The target is a DUF4279 domain-containing protein, possibly just one domain of it. Its site is made mostly of strands and a few loops, with arginines and acidic residues set among aromatic and aliphatic side chains.

Target sequence: MYPYDYRISLVVQHPVCSSADIAARLGLERGFFRDVGTDLLDGDGHLIRVHGFTRVSFELAAGKDGWLMDAWPQVVEILQARLGVIQALNQEGAEIGLRIAVFGKQAWAGFVLDDALVKLMADLRLGFHVETYFPDPPADPGTDDDA

Starting nanobody (VHH): QVQLQESGGGLVQAGGSLRLSCAASERTFDIFAIGWFRQGPGKEREFAAAIRLSSGRTYYADSVKGRFTISRDNDKNTVYLQMNSLKPDDTAVYYCAADAFALRNNIDNDELYDYWGQGTQVTVSS

Co-folded model of the target and the binder:
């Protein structure tokens, strides 16, 4: 199995809590974030909208020339230390998930989930989102984008 | 934070073409989708086109289908909107927007895009 680069993030969408409050409760450093109730303006200062939800990401693990399976113990440890907070966020109406990015270098990439990880994700009602990014095929006249 | 910069707007005669660009400040590895939205004079903002950056799959509003083409340059973190056969009704401010959270499937809903550019004016004269 060829190694790849990867990132694993916890993503929280919350109807009322700010991203700073969510980060403090989780004890994690924010990545991307937008807070509920803040204005999104265009270049002339006109209101596009008021954000209806907070969205925030937290990097749990990242690897270079490796495999997702080697990161699972770290992800499990982080989540298990935070069971109560994640359950409270769910009760408040949050949508919470793991976002996994795989940066493939070869023709394929793969990973295995074990029963303990699957059970933990189910108990915490985590979404599981995987996006894969592979290099474009070698240049030739017939290569096109997916349509 | 994701910062988006639109360029390529301007004045063009009806039947002409323009290409808009949307450059992201970061590598697009953490961006799920880029969408183009537009707001004409006295109109509500509407969806024009989007691309899913993982697959390259493209989506178009009915009003632009067959005339507009969205594409990406993976090496430059840039998305393009090629606008052909332009009509006066295409006159609008065009915004690119990014979804960095991937929690949804509704790529044409502007509420799912949390990072927006400043907009670029496109004016189509008769």
């Amino acid at each position: 199995m060829y190694p790849y680069d990867y990132r694993i993030s916890l993503v929280v969408q919350h109807p009322v809590c700010s991203s700073a409050d969510i980060a403090a409760r989780l004890g994690l450093e924010r990545g991307f974030f937008r807070d509920v109730g803040t204005d999104l303006l265009d270049g002339d200062g006109h209101l596009i909208r008021v954000h209806g939800f907070t969205r925030v990401s937290f990097e749990l693990a990242a690897g270079k020339d490796g495999w997702l399976m080697d990161a699972w113990p770290q992800v499990v440890e982080i989540l298990q230390a935070r069971l109560g907070v994640i359950q409270a966020l769910n009760q408040e109406g949050a949508e919470i998930g793991l976002r996994i990015a795989v940066f493939g270098k070869q023709a394929w990439a793969g990973f295995v989930l074990d029963d303990a990880l699957v059970k933990l994700m189910a108990d915490l009602r985590l979404g599981f989102h995987v996006e894969t990014y592979f290099p474009d095929p070698p240049a030739d006249p017939g290569t096109d984008d997916d349509a | 934070q994701v910062q988006l910069q639109e360029s390529g707007g301007g004045l063009v005669q009806a039947g002409g073409s323009l290409r808009l660009s949307c450059a992201a400040s970061e590598r697009t590895f953490d961006i799920f989708a880029i969408g183009w939205f537009r707001q004409g004079p006295g109109k509500e903002r509407e969806f024009a086109a989007a691309i899913r950056l993982s697959s390259g799959r493209t989506y178009y509003a009915d009003s632009v289908k067959g005339r507009f083409t969205i594409s990406r340059d993976n090496d430059k973190n840039t998305v393009y909107l090629q606008m052909n056969s332009l009509k006066p009704d295409d006159t609008a401010v065009y915004y690119c927007a990014a979804d960095a959270f991937a929690l949804r499937n509704n790529i044409d809903n502007d509420e799912l895009y949390d990072y927006w550019g400043q907009g670029t004016q496109v004016t189509v004269s008769s």

All structures and binding outcomes here come from computational prediction, not measurement. Numbering is sequential along each chain and follows no antibody scheme. Each variant makes swaps in the template, the best binder so far, which changes only where stated.

## Variant 1: position 114

The predicted binding call for p.Asp114Tyr is a loss. In CDR3, Asp114 lies against target Arg34 and forms a salt bridge with target Arg55. Tyrosine removes that charge, a likely cause, though the variant cannot be placed reliably on the target.

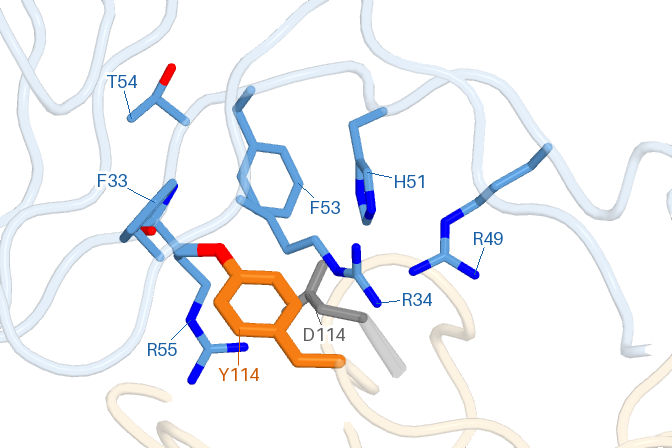
The p.Asp114Tyr swap near target Arg34 and Arg55, with the old side chain gray, the new one orange and target residues blue. Throughout, dashed lines are the polar contacts of just the one model drawn; a bond that most other predictions lack is treated as absent in the text.

## Variant 2: position 30

Against the target, p.Asp30Asn makes for an essentially unchanged binder in the prediction. This CDR1 residue gives up packing on target Phe32 and a backbone hydrogen bond to target Arg99, and only grazes target Arg7. New packing elsewhere may compensate.

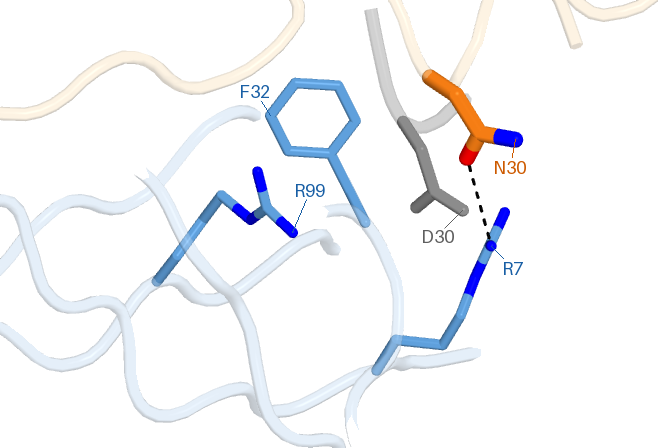
The p.Asp30Asn swap with target Arg7, Phe32 and Arg99.

## Variant 3: positions 29, 110, 112 and 115

Together, p.Phe29Trp, p.Asp110His, p.Leu112Phe and p.Tyr115Gln compromise predicted affinity. In the template, CDR1's Phe29 rests on target Phe103, while the CDR3 residues engage target Arg49, Arg55 and Phe32, respectively. No dependable arrangement emerges for the variant, and no single swap can be blamed.

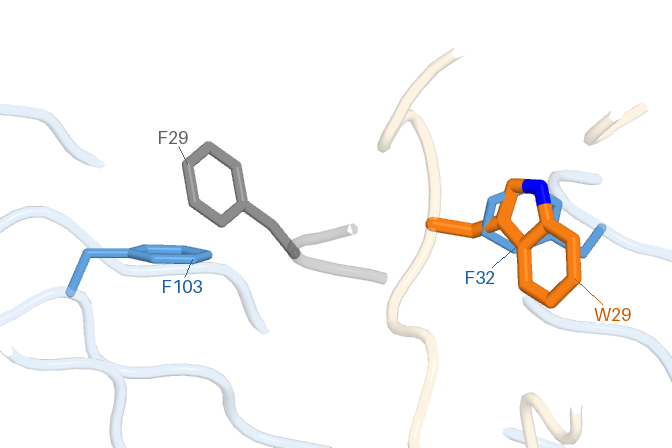
The p.Phe29Trp swap, overlaid on the template's pose, with target Phe32 and Phe103.

## Variant 4: positions 30, 57, 101 and 111

Let's talk about p.Asp30Tyr, p.Arg57Gly, p.Phe101Ile and p.Glu111Asp. They leave predicted binding about the same. Binder Tyr30 loses the aspartate's hold on target Phe32 and Arg99, and CDR2 position 57 has no lasting contact either way. In CDR3, Ile101 keeps most of the phenylalanine's packing, and Asp111 gains a salt bridge to target Arg49, possibly offsetting the losses.

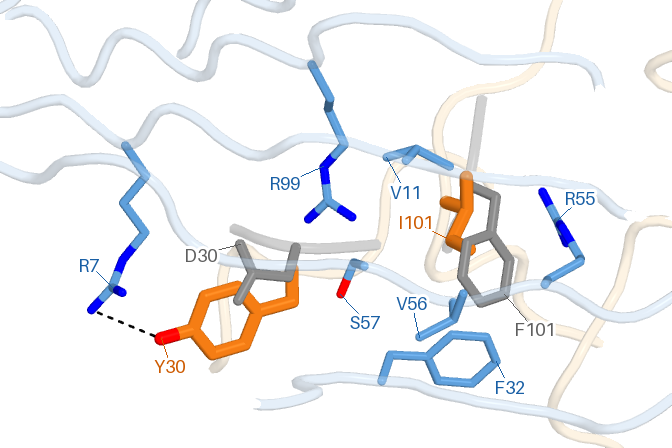
The p.Phe101Ile and p.Asp30Tyr swaps with target Val11, Phe32, Arg55 and Arg99.

## Variant 5: position 114

The computed call for p.Asp114Arg is a loss of binding. A positive side chain replaces the acid beside target Arg34 and Arg55, and the binder's placement becomes uncertain. Repulsion may contribute, but since neutral tyrosine also loses, the missing negative charge is the simpler explanation.

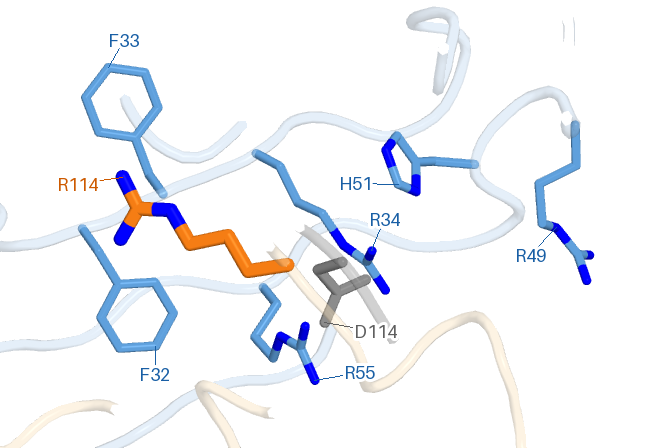
The p.Asp114Arg swap with target Arg34, Arg49 and Arg55.

## Variant 6: positions 29 and 113

Pairing p.Phe29Leu with p.Tyr113Gln makes for a worse predicted binder. The template's Phe29 packs against target Phe103, and the backbone of its CDR3 Tyr113 hydrogen-bonds to target Arg49. Losing either ring could matter, but the modelled complex is too uncertain to tell.

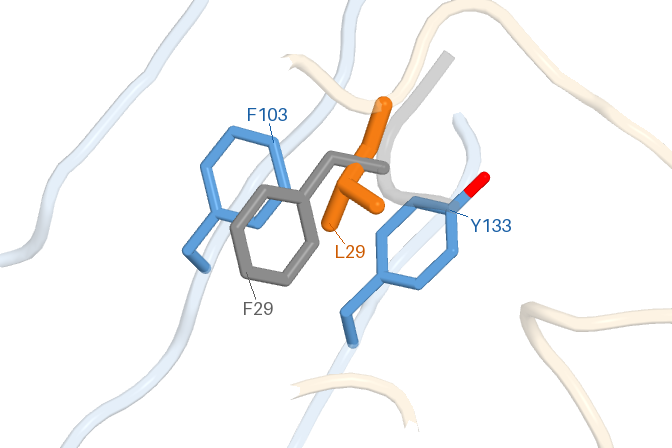
The p.Phe29Leu swap with target Phe103 and Tyr133.

## Variant 7: position 112

The p.Leu112Tyr swap boosts predicted affinity. This CDR3 position keeps its backbone hydrogen bond to target Arg55 and now also packs against target Phe53. The tyrosine ring probably suits that aromatic neighbour better than leucine does. This variant becomes the template.

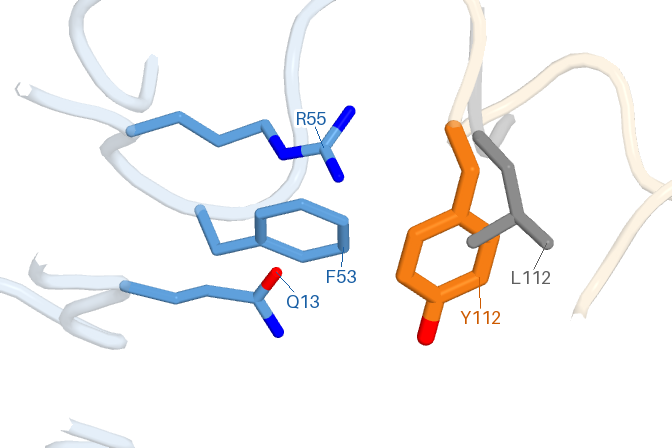
The p.Leu112Tyr swap with target Gln13, Phe53 and Arg55.

## Variant 8: positions 32, 54, 100 and 104

Consider p.Phe32Tyr, p.Ser54Gly, p.Ala100Leu and p.Arg104Gly. Together they help predicted binding. In CDR3, Leu100 trades a backbone hydrogen bond to target Arg99 for packing on target Phe32, while CDR1's Tyr32 stays against target Glu131. The glycines give up CDR2's serine hydrogen bond to target Glu131 and CDR3's salt bridge to target Glu95. Added hydrophobic contact may outweigh these losses, though no swap is isolated. All four enter the template.

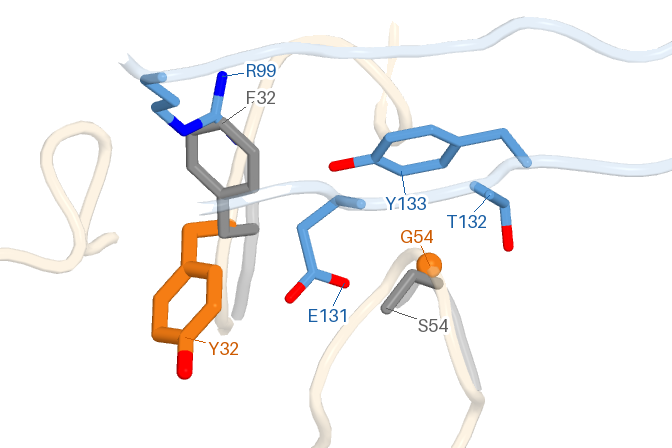
The p.Ser54Gly and p.Phe32Tyr swaps with target Arg99, Glu131 and Tyr133.

## Variant 9: positions 55 and 100

The modelled binding call for p.Ser55Arg with p.Leu100Glu is a loss. CDR2 position 55 only skims target Glu131 and Thr132, before and after. Binder Glu100 loses the leucine's packing on target Phe32, suggesting that a charged group suits this ring poorly, although the other swap may contribute.

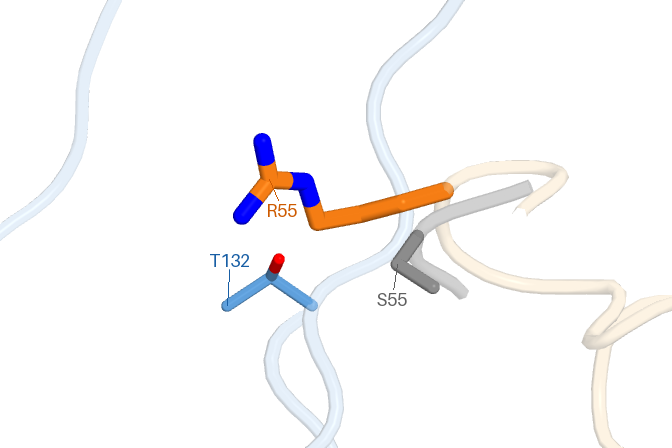
The p.Ser55Arg swap with target Thr132.

## Variant 10: position 29

Against the target, p.Phe29Gln makes for a binder of similar predicted strength. Glutamine still lies on target Phe103, and packing replaces a backbone hydrogen bond to target Tyr133. This template apparently does not need a ring here.

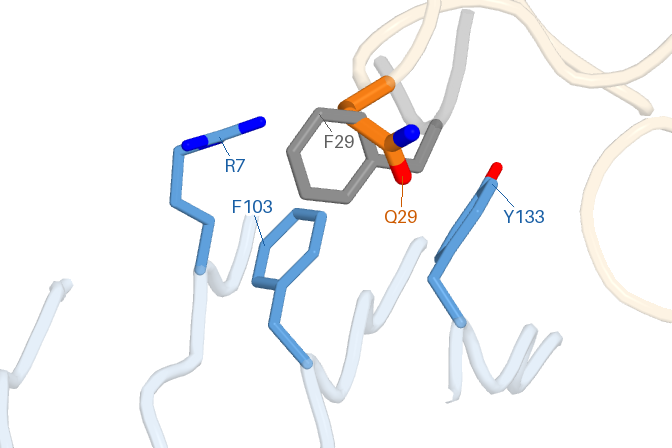
The p.Phe29Gln swap with target Arg7, Phe103 and Tyr133.

## Variant 11: positions 103, 112, 114 and 115

The CDR3 swaps p.Leu103Val, p.Tyr112Leu, p.Asp114Glu and p.Tyr115Ile severely compromise predicted affinity. Binder Val103 still reaches target Val11 but loses target Gln13 and Arg55, and binder Leu112 no longer packs against target Phe53. Binder Glu114 keeps the salt bridge to target Arg55 but loses the template's bridge to target Arg34. Position 115 is marginal either way. The damage may be cumulative.

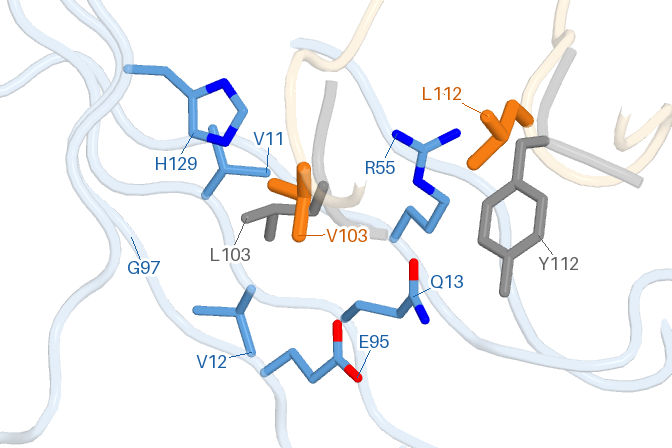
The p.Leu103Val and p.Tyr112Leu swaps with target Val11, Gln13 and Arg55.

## Variant 12: positions 29, 53, 54 and 111

Let's talk about p.Phe29Tyr, p.Leu53Ile, p.Gly54Ser and p.Glu111Asp. They hardly change predicted binding. Binder Tyr29 shifts from target Phe103 to target Phe32. In CDR2, Ile53 stays peripheral and Ser54 recovers its hydrogen bond to target Glu131. Binder Asp111 adds salt bridges to target Arg34 and Arg49. The contacts do not explain why no gain follows.

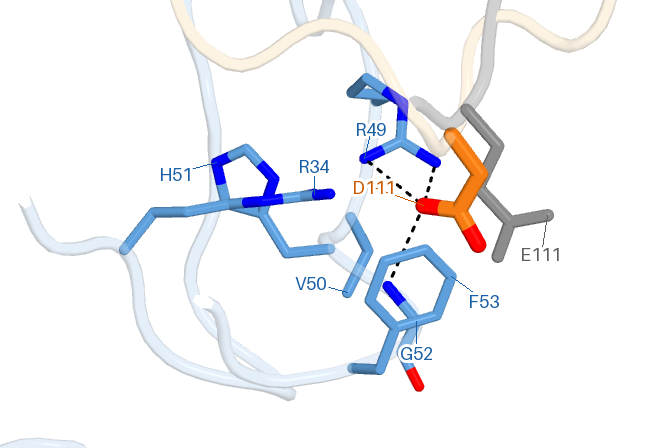
The p.Glu111Asp swap with target Arg34, Arg49, Gly52 and Phe53.

## Variant 13: position 113

The predicted binding call for p.Tyr113Val is no real change. Tyrosine only brushes target Leu40, and valine only brushes target Arg34 and His51, so this side chain seems to contribute little in this template.

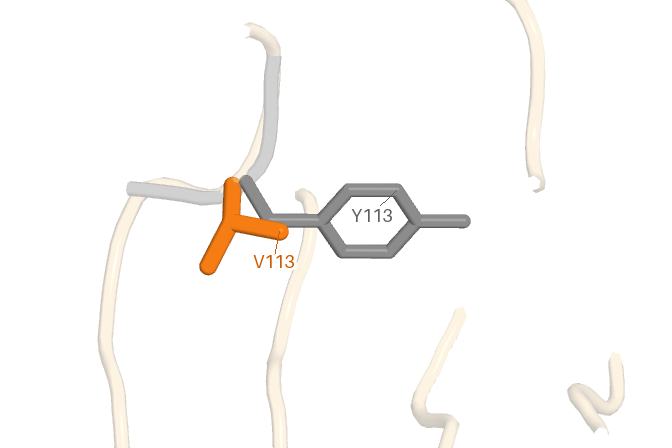
The p.Tyr113Val swap, with no target residue near enough to draw.

## Variant 14: positions 29, 30, 31 and 103

Combining p.Phe29Ile, p.Asp30Asn, p.Ile31Thr and p.Leu103Pro makes for a far worse predicted binder. CDR1 keeps its packing on target Phe103 but loses a salt bridge to target Arg7 and backbone hydrogen bonds to target Tyr133. Binder Pro103 loses the leucine's contacts with target Val11, Gln13 and Arg55. Proline restricts the backbone and lacks an amide hydrogen, so it may distort CDR3, but its effect cannot be separated from the CDR1 swaps.

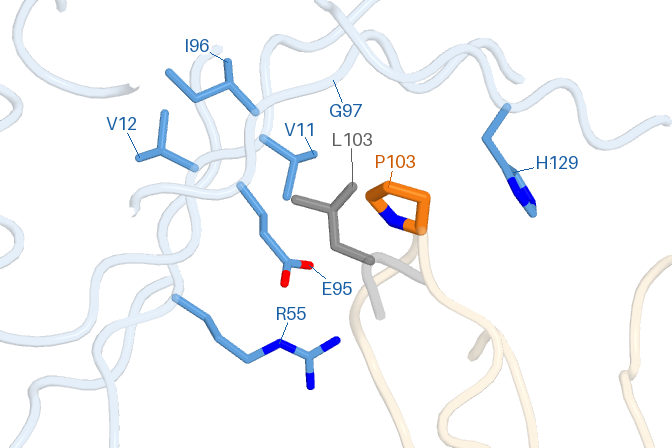
The p.Leu103Pro swap with target Val11, Arg55 and Glu95.

## Variant 15: positions 53 and 112

The p.Leu53Phe and p.Tyr112Leu swaps compromise computed affinity. Binder position 53 stays at the fringe of target Tyr133, whereas binder Leu112 keeps its backbone bond to target Arg55 but loses target Phe53. This reverses variant 7, making the missing tyrosine the likelier cause.

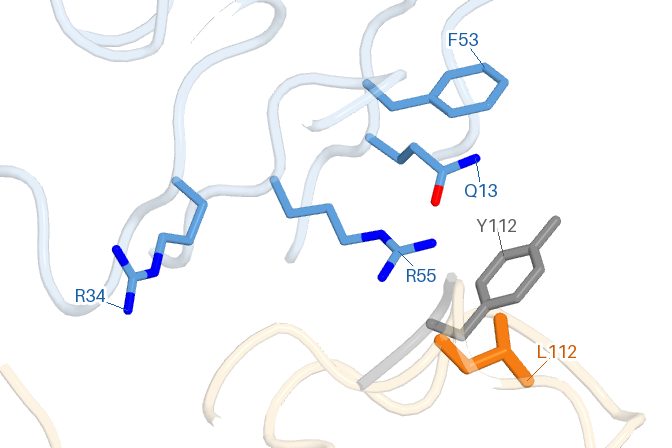
The p.Tyr112Leu swap with target Phe53 and Arg55.

## Variant 16: positions 52 and 111

Consider p.Arg52Glu and p.Glu111Asp. Together they help predicted binding. CDR2's Glu52 loses the arginine's salt bridge to target Glu131 and finds no stable partner. Binder Asp111 keeps its packing on target Arg49 and Phe53, adding salt bridges to target Arg34 and Arg49 and a hydrogen bond to the backbone of target Gly52. The shorter acid seems to fit this basic patch, but variants 4 and 12 contain it without a gain, so its partner swaps probably matter. Both swaps enter the template.

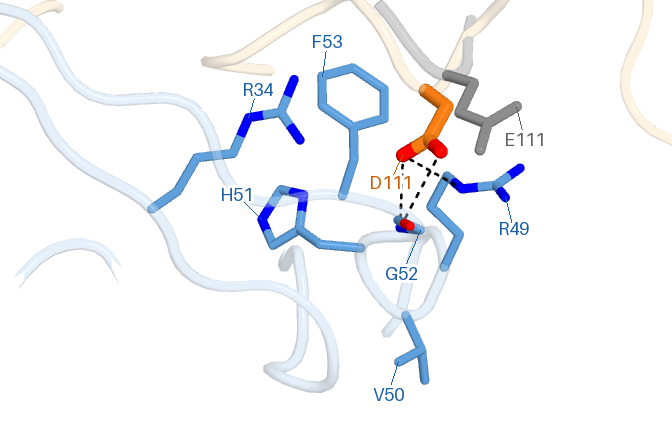
The p.Glu111Asp swap among target Arg34, Arg49, Gly52 and Phe53.

## Variant 17: positions 30, 101, 111 and 112

The computed binding call for p.Asp30Gln, p.Phe101Trp, p.Asp111Trp and p.Tyr112Ile is a large loss. Binder Gln30 forfeits salt bridges to target Arg7 and Arg99, and binder Trp111 those to target Arg34 and Arg49. Binder Ile112 scarcely reaches the target, although Trp101 still packs broadly. The lost acids and tyrosine plausibly share the blame.

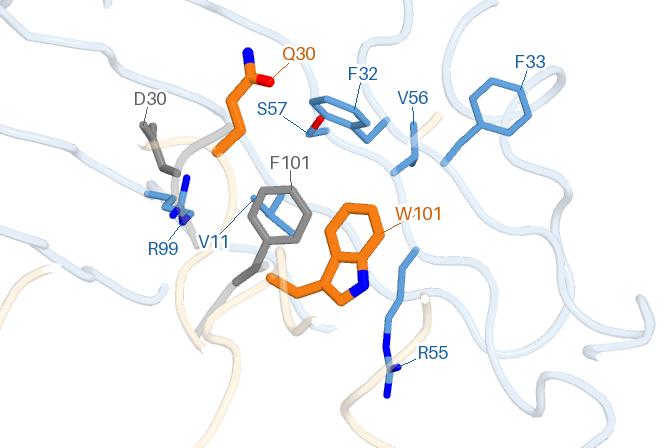
The p.Phe101Trp and p.Asp30Gln swaps with target Val11, Phe32, Arg55 and Arg99.

## Variant 18: positions 110 and 112

Against the target, p.Asp110Ser with p.Tyr112Leu makes for a much worse predicted binder. Binder Ser110 offers target Arg49 a backbone hydrogen bond in place of a salt bridge. Binder Leu112 keeps contact with target Phe53 and Arg55 this time, so the lost charge may be compounding a subtler cost of removing the ring.

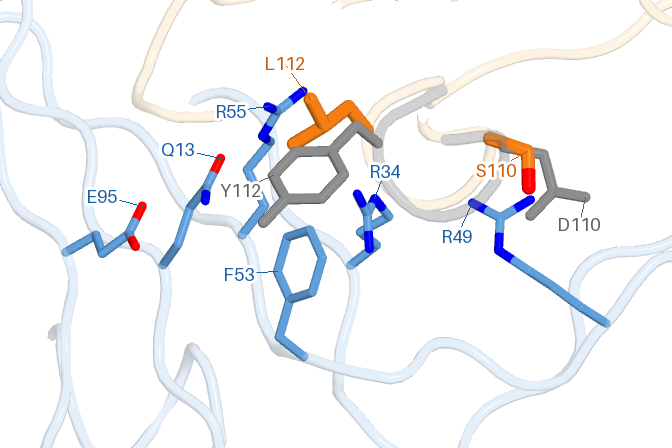
The p.Tyr112Leu and p.Asp110Ser swaps with target Arg49, Phe53 and Arg55.

## The resulting design

Variant 16 is the best overall and is predicted to bind far better than the start, with a confidently modelled interface. It carries p.Phe32Tyr, p.Arg52Glu, p.Ser54Gly, p.Ala100Leu, p.Arg104Gly, p.Glu111Asp and p.Leu112Tyr.

Final sequence: QVQLQESGGGLVQAGGSLRLSCAASERTFDIYAIGWFRQGPGKEREFAAAIELGSGRTYYADSVKGRFTISRDNDKNTVYLQMNSLKPDDTAVYYCAADLFALGNNIDNDDYYDYWGQGTQVTVSS

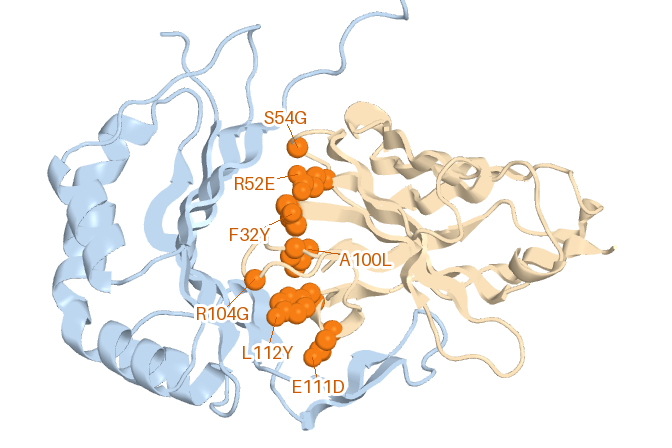
The whole final complex, with the target pale blue, the binder pale orange and side chains that differ from the start as orange spheres.

## What this target wants

The predictions favor an acidic CDR3, with aspartates at binder positions 110, 111 and 114 facing target Arg34, Arg49 and Arg55. They also favor hydrophobic packing beside those charges. The clearest case is binder Tyr112 on target Phe53. Grouped swaps suggest keeping binder Leu100 on target Phe32, binder Leu103 on target Val11 and Gln13, and a hydrophobic side chain at binder position 101. CDR1 and framework residues such as Arg45 and Trp116 extend the interface, while binder positions 29, 30 and 113 each tolerate at least one replacement.

The predictions argue against removing the acid at binder position 114 or returning position 112 to an aliphatic residue. Less directly, they disfavor neutralizing binder positions 110 and 111, placing an acid at 100, or putting valine or proline at 103.